Target, UrcA family protein from Burkholderiales (possibly one domain of it): MEAVSVQYMKIKSGLVWAGLWWALVPHANAVIGPYPTIRVKELPDPLRSVWVELKPEMTPMSHCAVAFDSHTDGEKMLIRCSIHIKMSAEGERRAMRYCEEKRAEKNIKAPCRLVQE
Starting binder, a 77-residue minibinder: DDEGMTAEEAEKRILRFIRFMQRLRRRRKGLSKEDDEAFEKIFSMYMSLKAKGELTKESLREVLRMLRRLIRRILMA

Predicted complex (target, then binder):
């Protein structure tokens, strides 16, 4: 068979073709926009509280990204923000990058999303 | 926000955040020593105010502020 494919084939074959597929997913790279979003009202209480605490320090060019697999377990939540950036598009990109890096570290399955009011 | 929040709403939020912190404390990784000590101080303050009947709008707001700052530090670490 092969052909496939694939040659390293004494594997558990179905999983190997899936491996080629997910090799196209960026690893720790900046996510390419436009970015997915989530409304502040949809955030778990602890994440919304952090956002409210940070809001006075933010400018229109500041952005936060969040990811969570739970509304109650803080080990399954994260928030990362870009606050001191002069360009909105760069702020979005950095917030998403910081979030995706931390998401990988914490093994959170839901993707990072930019917080919108 | 804090301005429009009743004492009852403030206490409800405090209790939800205390439960959130207790869940984090019980996870295998737990809390750092610094964060655990900070939470213990805040929890003791709330319990002391409650026992003395001093849960006012102002005291509840202060406890809530301290909890929010701690939660921010933890979730952004």
């Amino acid at each position: 068979m092969e052909a496939v494919s694939v040659q390293y084939m004494k594997i558990k074959s179905g999983l190997v073709w899936a491996g080629l597929w997910w090799a196209l997913v960026p690893h720790a790279n900046a996510v390419i926009g436009p970015y997915p979003t989530i409304r502040v009202k949809e955030l778990p209480d602890p994440l919304r509280s952090v956002w409210v605490e940070l809001k006075p320090e933010m400018t229109p060019m500041s952005h936060c990204a969040v990811a969570f697999d739970s509304h109650t377990d803080g080990e399954k939540m994260l928030i990362r923000c870009s606050i001191h950036i002069k360009m909105s598009a760069e702020g979005e990109r950095r917030a998403m990058r910081y979030c995706e890096e931390k998401r990988a570290e914490k093994n959170i399955k839901a993707p990072c999303r930019l917080v919108q009011e | 926000d804090d301005e429009g929040m009743t004492a009852e709403e403030a206490e409800k939020r405090i209790l939800r955040f205390i439960r959130f912190m207790q869940r984090l404390r019980r996870r295998r990784k737990g809390l750092s020593k610094e964060d655990d000590e900070a939470f213990e101080k805040i929890f003791s303050m709330y319990m002391s105010l409650k026992a003395k009947g001093e849960l006012t709008k102002e005291s509840l707001r202060e406890v809530l502020r301290m909890l929010r700052r701690l939660i921010r530090r933890i979730l952004m670490a």

The structures here are modelled, and each reported effect rests on how a structure prediction model scores the interface; nothing has been measured. Whether any of these designs really binds is unknown.

The site on the target is built from three parts. One is a helix running from Asp45 to Glu57, with Pro46, Val50 and Leu54 offering greasy surface and Asp45, Glu53 and Glu57 offering negative charge. The second is a loop, Thr72 to Glu75, which carries two more acids, Asp73 and Glu75. The third is a strand region including Met77 and Arg80.

The binder is a bundle of three helices, and helices 1 and 3 face the target. In the starting design, Phe20 on helix 1 sits against the target's Pro46, Thr72, Gly74 and Met77. The binder's Arg16 forms a salt bridge with Asp45, Arg27 with Asp73 and Glu75, and Arg72 with Glu57. At the end of helix 3, the backbones of the binder's Leu75 and Ala77 hydrogen-bond to the target's Arg80. Each candidate below is built on the incumbent, meaning the best design so far, and is compared with it. The starting design is the first incumbent.

**Candidate 1: R13L/R68I**

Q: How is the thermodynamic favourability of binding affected by R13L/R68I, one edit on helix 1 and one on helix 3?

A: It is predicted to go up, and this candidate becomes the incumbent. Arg13 has no steady contact with the target, whereas Leu13 rests against Asp45. Arg68 lies along Glu53; Ile68 touches both Ser49 and Glu53. The pose shifts as well, and other binder residues gain contacts: Arg23 hydrogen-bonds to Thr72, and Arg69 forms a salt bridge with Glu53. A likely reason is that two exposed charges give way to greasy side chains that bury more easily. The edits arrive together, so neither can be given the credit alone.

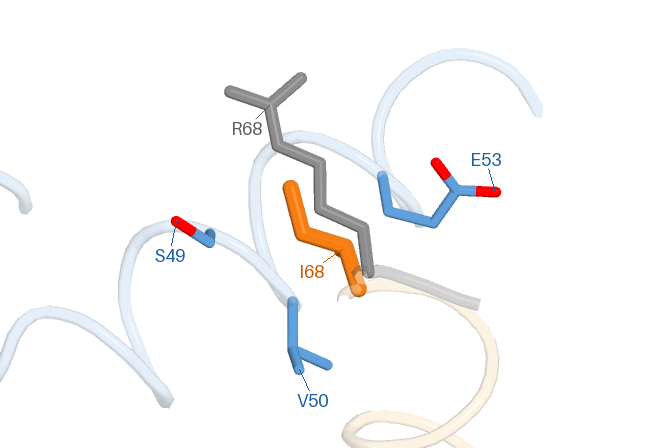
R68I in close-up, with the old side chain in gray, the new one in orange and the target's Ser49, Val50 and Glu53 in blue. These views use one predicted model apiece and draw its polar contacts as dashes; the text follows the consensus of the predictions, so the two can differ.

**Candidate 2: M76V**

Q: If we make M76V, near the end of helix 3, do we lose affinity?

A: Yes, affinity is predicted to fall, and the incumbent stays. Met76 lies against the target's Leu54. Val76 has no steady contact with the target, and the binder settles into a different pose. Valine is shorter than methionine, so it probably cannot fill the same space beside Leu54.

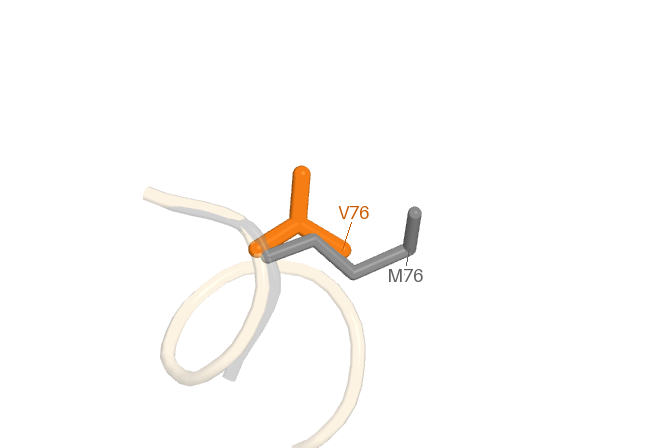
M76V in close-up, with the old binder laid onto the new pose; no target residue is close enough to be drawn.

**Candidate 3: F17L**

Q: Claim: the F17L variant, edited on helix 1, is a better binder than the incumbent. Agree or disagree?

A: Agree; it is predicted to bind better, and it becomes the incumbent. Phe17 touches Asp45, Pro46 and Ser49, while Leu17 keeps only Asp45 and Pro46. Other contacts fade too, including the hydrogen bond from the binder's Arg23 to Thr72, and the binder's Arg16 now sits near the target's Arg48, a pairing of like charges. The contact list therefore does not explain the gain. Perhaps the smaller, still greasy leucine simply fits this spot with less strain.

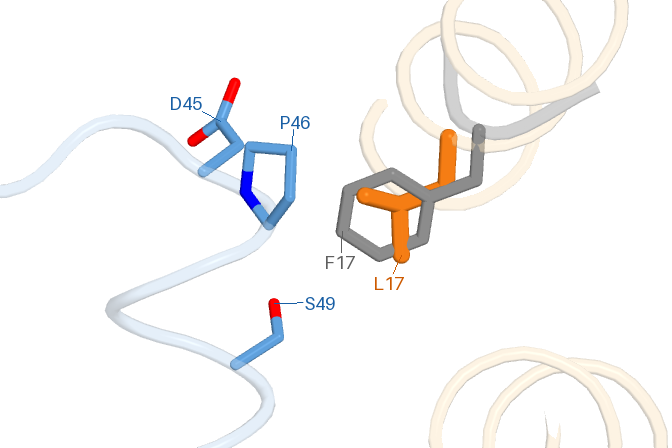
F17L in close-up, beside the target's Asp45, Pro46 and Ser49.

**Candidate 4: R25Y**

Q: I would be grateful to learn whether the R25Y variant, edited on helix 1, is expected to keep, gain or lose binding to the target.

A: It is likely to lose binding, and by a large margin; the incumbent stays. Neither Arg25 nor Tyr25 has a steady contact with the target, yet the predicted pose is different. The edit swaps a positive charge for a bulky aromatic ring, but the contacts do not show why that should cost so much.

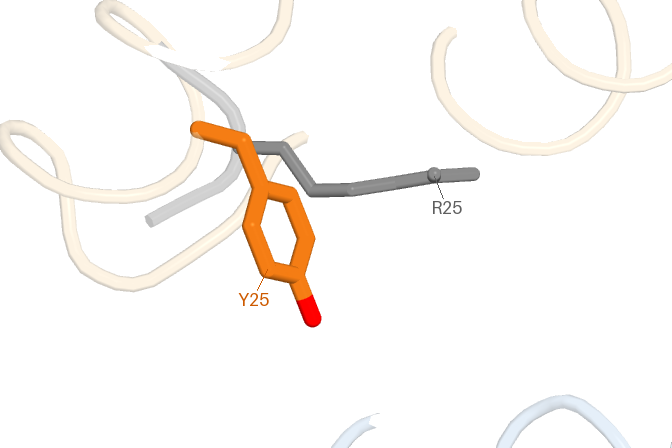
R25Y in close-up, with the old binder laid onto the new pose; no target residue is close enough to be drawn.

**Candidate 5: F20A**

Q: State how the F20A substitution, on helix 1, alters the interaction between the binder and the target.

A: The interaction is predicted to be diminished, and the incumbent stays. Phe20 reaches Pro46, Thr72, Gly74 and Met77, linking the target's helix to its loop and strand. Ala20 has no steady contact with any of them, and the pose is different. The likely reason is size: alanine is too small to replace the buried ring.

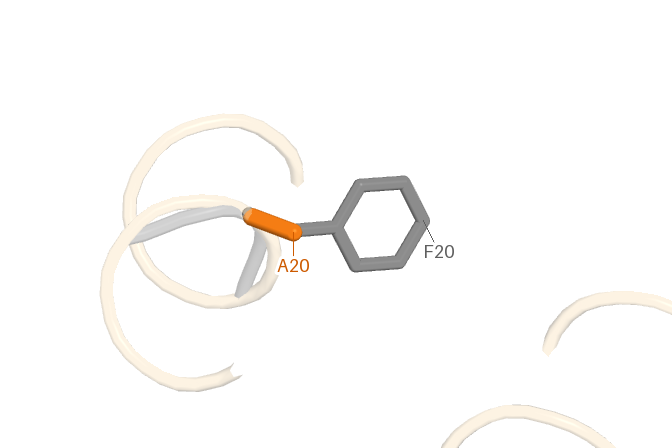
F20A in close-up, with the old binder laid onto the new pose; no target residue is close enough to be drawn.

**Candidate 6: G4E/D35N**

Q: True or false: G4E/D35N, one edit in the loop before helix 1 and one on helix 2, would boost the binder's affinity for the target.

A: False; affinity is predicted to stay about level, and the incumbent stays. None of the old or new side chains has a steady contact with the target. One edit adds a negative charge and the other removes one, apparently too far from the site to matter.

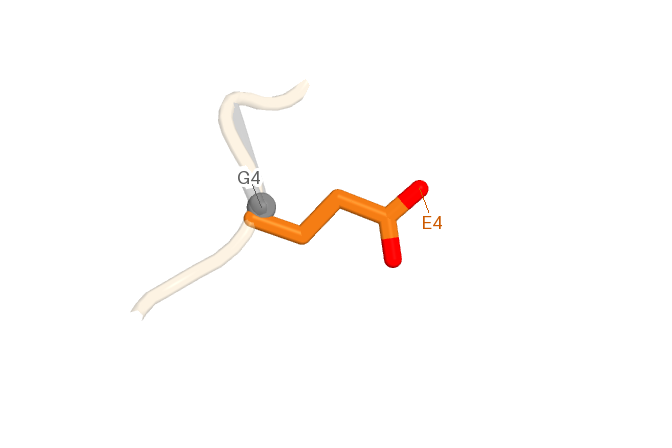
G4E in close-up; no target residue is close enough to be drawn.

**Candidate 7: A10L**

Q: How is the thermodynamic favourability of binding affected by A10L, early in helix 1?

A: It is predicted to be essentially unaffected, and the incumbent stays. Ala10 has no steady contact with the target, and neither does Leu10. Added greasy bulk presumably helps an interface only where it meets the target, and here it does not.

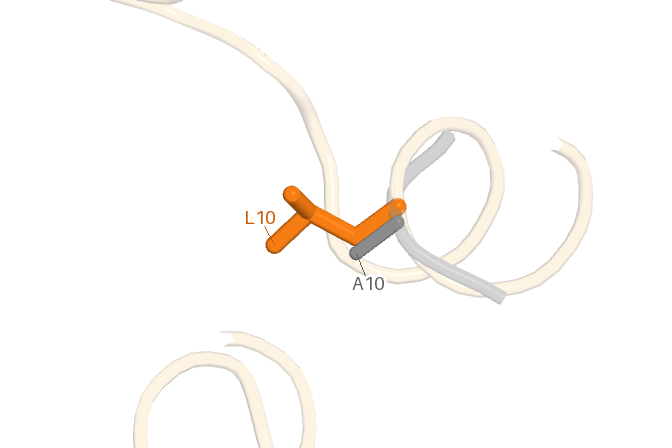
A10L in close-up; no target residue is close enough to be drawn.

**Candidate 8: E11N/G30A**

Q: If we make E11N/G30A, one edit on helix 1 and one in the loop after it, do we lose affinity?

A: Yes, affinity is predicted to fall, and the incumbent stays. Neither position has a steady contact with the target before or after. The pose shifts, though, and Ile71 on helix 3 loses its contact with Val50. The harm may come indirectly, through the binder's own shape, since glycine allows a loop more freedom than alanine does. That is only a guess, and the pair does not show which edit is responsible.

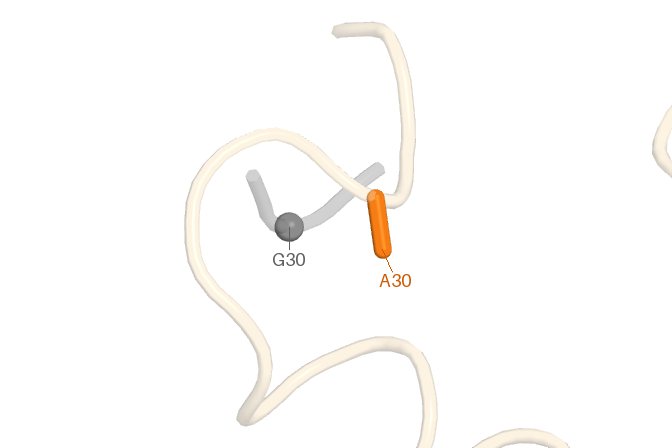
G30A in close-up, with the old binder laid onto the new pose; no target residue is close enough to be drawn.

**Candidate 9: M47E**

Q: Claim: the M47E variant, edited on helix 2, is a better binder than the incumbent. Agree or disagree?

A: Disagree; it is predicted to be about equal, and the incumbent stays. Met47 has no steady contact with the target and Glu47 gains none. Even a change from greasy to negatively charged seems to pass unnoticed on this part of helix 2.

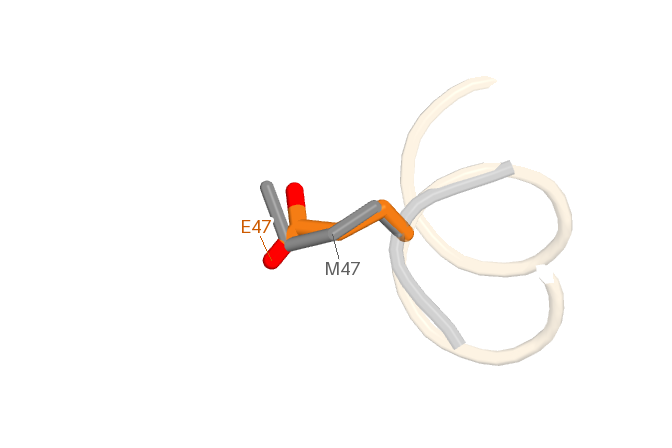
M47E in close-up; no target residue is close enough to be drawn.

**Candidate 10: A38S/M47E**

Q: I would be grateful to learn whether the A38S/M47E variant, with both edits on helix 2, is expected to keep, gain or lose binding to the target.

A: It is likely to keep binding at about the same level, and the incumbent stays. M47E returns from the previous candidate, now joined by a small polar serine in place of alanine. Neither side chain has a steady contact with the target, which fits the flat result.

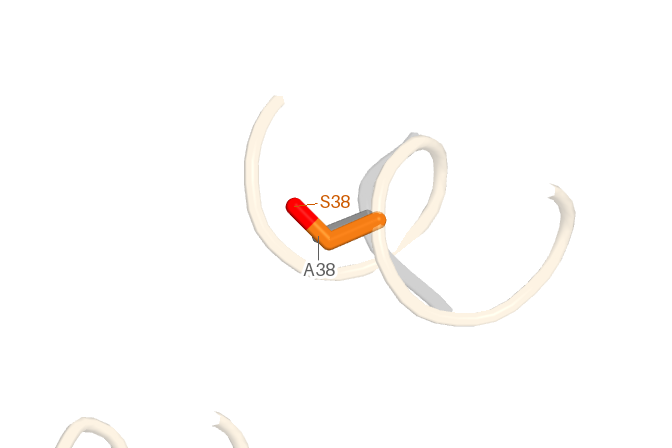
A38S in close-up; no target residue is close enough to be drawn.

**Candidate 11: E40R**

Q: State how the E40R substitution, on helix 2, alters the interaction between the binder and the target.

A: It is predicted to leave the interaction all but unaltered, and the incumbent stays. The edit reverses a charge, but neither Glu40 nor Arg40 has a steady contact with the target. The site is rich in acids, yet a new positive charge probably helps only if it comes near one.

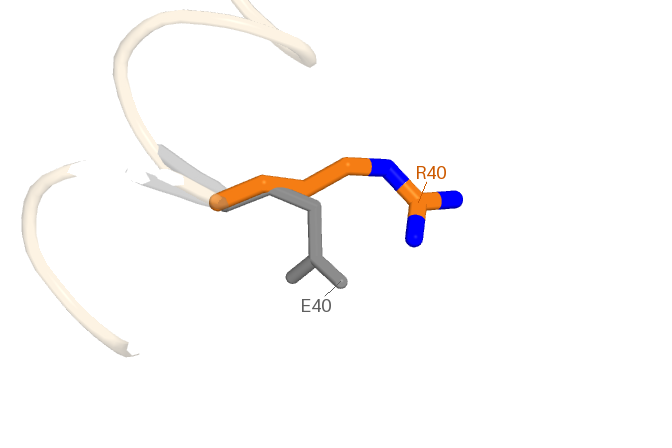
E40R in close-up; no target residue is close enough to be drawn.

**Candidate 12: L17F/F20M**

Q: True or false: L17F/F20M, both on helix 1, would boost the binder's affinity for the target.

A: False; affinity is predicted to go down, and the incumbent stays. Phe17 regains Ser49 alongside Asp45 and Pro46. Met20 keeps Pro46 and Gly74 but loses Thr72 and Met77. Elsewhere, the binder's Arg23 loses Thr72 and its Ile71 loses Val50. Methionine lacks the aromatic ring, which may be why it covers this patch less fully. The drop also agrees with the earlier preference for leucine at position 17, but the two edits cannot be separated here.

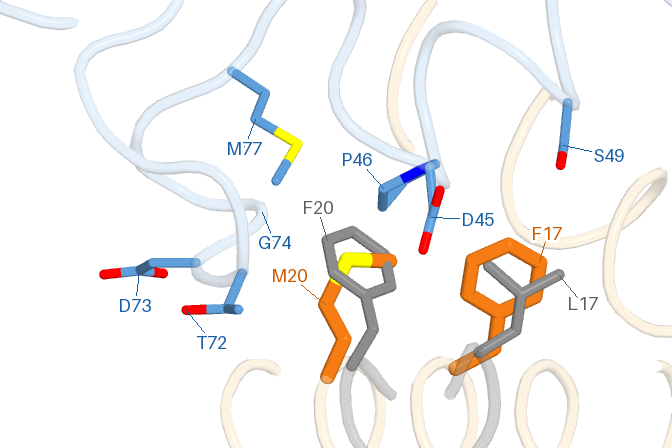
L17F and F20M in close-up, among the target's Asp45, Pro46, Ser49, Thr72, Asp73, Gly74 and Met77.

**Candidate 13: D35N/A38S**

Q: How is the thermodynamic favourability of binding affected by D35N/A38S, both on helix 2?

A: It is predicted to be about the same, and the incumbent stays. Neither position has a steady contact with the target, before or after. The salt bridge from the binder's Arg27 to Glu75 is no longer seen, yet the prediction hardly moves. That one link may therefore count for little by itself.

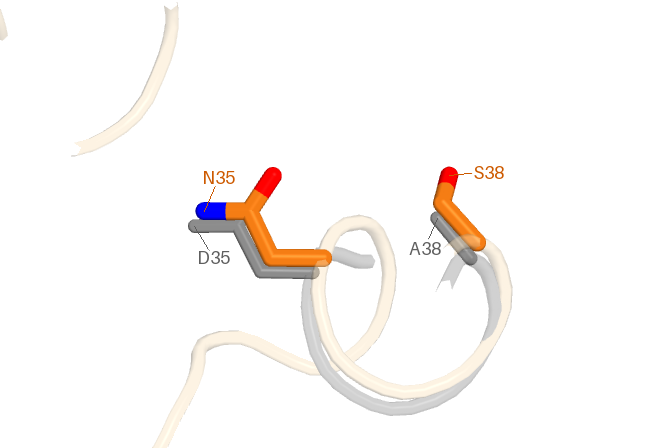
D35N and A38S in close-up; no target residue is close enough to be drawn.

**Candidate 14: R19S/R25Y**

Q: If we make R19S/R25Y, both on helix 1, do we lose affinity?

A: Yes, a large loss is predicted, and the incumbent stays. The pose is different again. In it, Ser19 rests against Leu54, where Arg19 had no steady contact, and Tyr25 only grazes Arg80. R25Y alone already brought a similarly large predicted loss, so it could account for this one; what R19S adds cannot be told. The new contacts evidently do not make up for the altered pose.

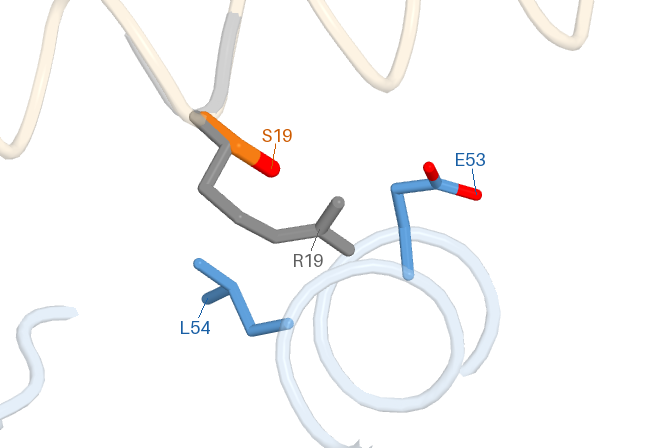
R19S in close-up, with the old binder laid onto the new pose, beside the target's Glu53 and Leu54.

**Candidate 15: R69E**

Q: Claim: the R69E variant, edited on helix 3, is a better binder than the incumbent. Agree or disagree?

A: Disagree; it is predicted to bind worse, and the incumbent stays. Arg69 makes only slight contact with the target's Glu53, but its charge is opposite. Glu69 puts a second negative charge close to Glu53, and repulsion between them is the likely reason for the drop. The binder's Ile71 also loses its contact with Val50.

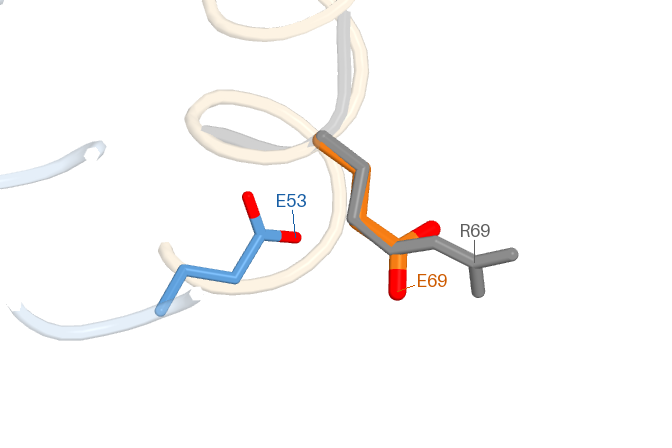
R69E in close-up, beside the target's Glu53.

**Candidate 16: L13M**

Q: I would be grateful to learn whether the L13M variant, edited on helix 1, is expected to keep, gain or lose binding to the target.

A: It is likely to keep binding at about the same level, and the incumbent stays. Leu13 and Met13 both rest against Asp45. The two side chains are greasy and similar in size, so one can probably stand in for the other. The binder's Arg16 no longer sits close to the target's Arg48, but that brings no clear predicted gain.

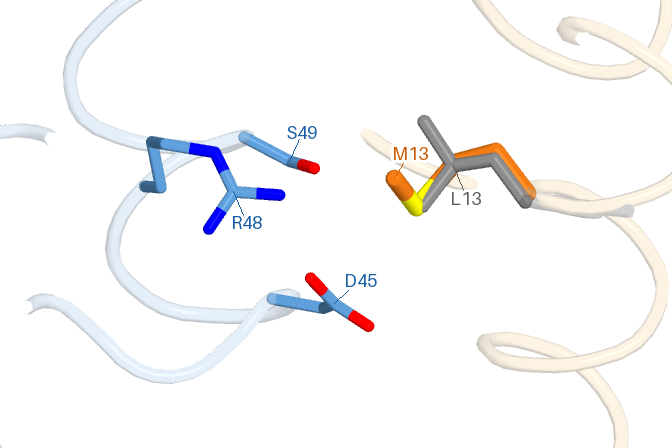
L13M in close-up, near the target's Asp45, Arg48 and Ser49.

**The best design and what the site wants**

The overall best is the incumbent left by F17L, which carries R13L, F17L and R68I. It is predicted to be far better than the starting design.

Final binder: DDEGMTAEEAEKLILRLIRFMQRLRRRRKGLSKEDDEAFEKIFSMYMSLKAKGELTKESLREVLRMLIRLIRRILMA

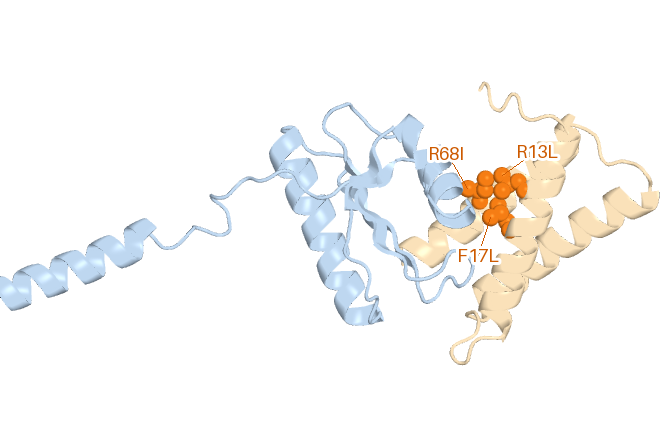
The whole final complex, with the target in pale blue, the binder in pale orange and the side chains that differ from the start as orange spheres.

Q: What does this target want from a binder?

A: The predictions favor a greasy strip along helices 1 and 3, bordered by positive charge. On helix 1, position 20 wants a large aromatic side chain: Phe20 spans Pro46, Thr72, Gly74 and Met77, and alanine there is predicted to be worse. Methionine also fared worse, though only alongside L17F. Position 17 favors leucine over phenylalanine, and position 13 accepts leucine or methionine against Asp45. On helix 3, Met76 suits Leu54 better than the shorter valine does. Ile68 sits well against Ser49 and Glu53, but it was tried only together with R13L, so its own share is unknown.

The target's acids call for positive partners. In the final model, the binder's Arg16 pairs with Asp45, Arg27 with Asp73 and Glu75, and Arg72 with Glu57. None of these three was itself edited, so their importance is inferred from the contacts. Arg69 gives clearer evidence, since replacing it with glutamate beside Glu53 is predicted to hurt. The backbones of Leu75 and Ala77 still hydrogen-bond to Arg80, so the end of helix 3 is best kept in place.

What should be avoided is shrinking the side chains at positions 20 and 76, placing acids near Glu53, and putting tyrosine at position 25, where the predicted cost is large but unexplained. Changing Glu11 and Gly30 together also calls for caution. The edits tried on helix 2, at positions 35, 38, 40 and 47, make little predicted difference, so that face is a place to adjust other properties rather than to seek affinity.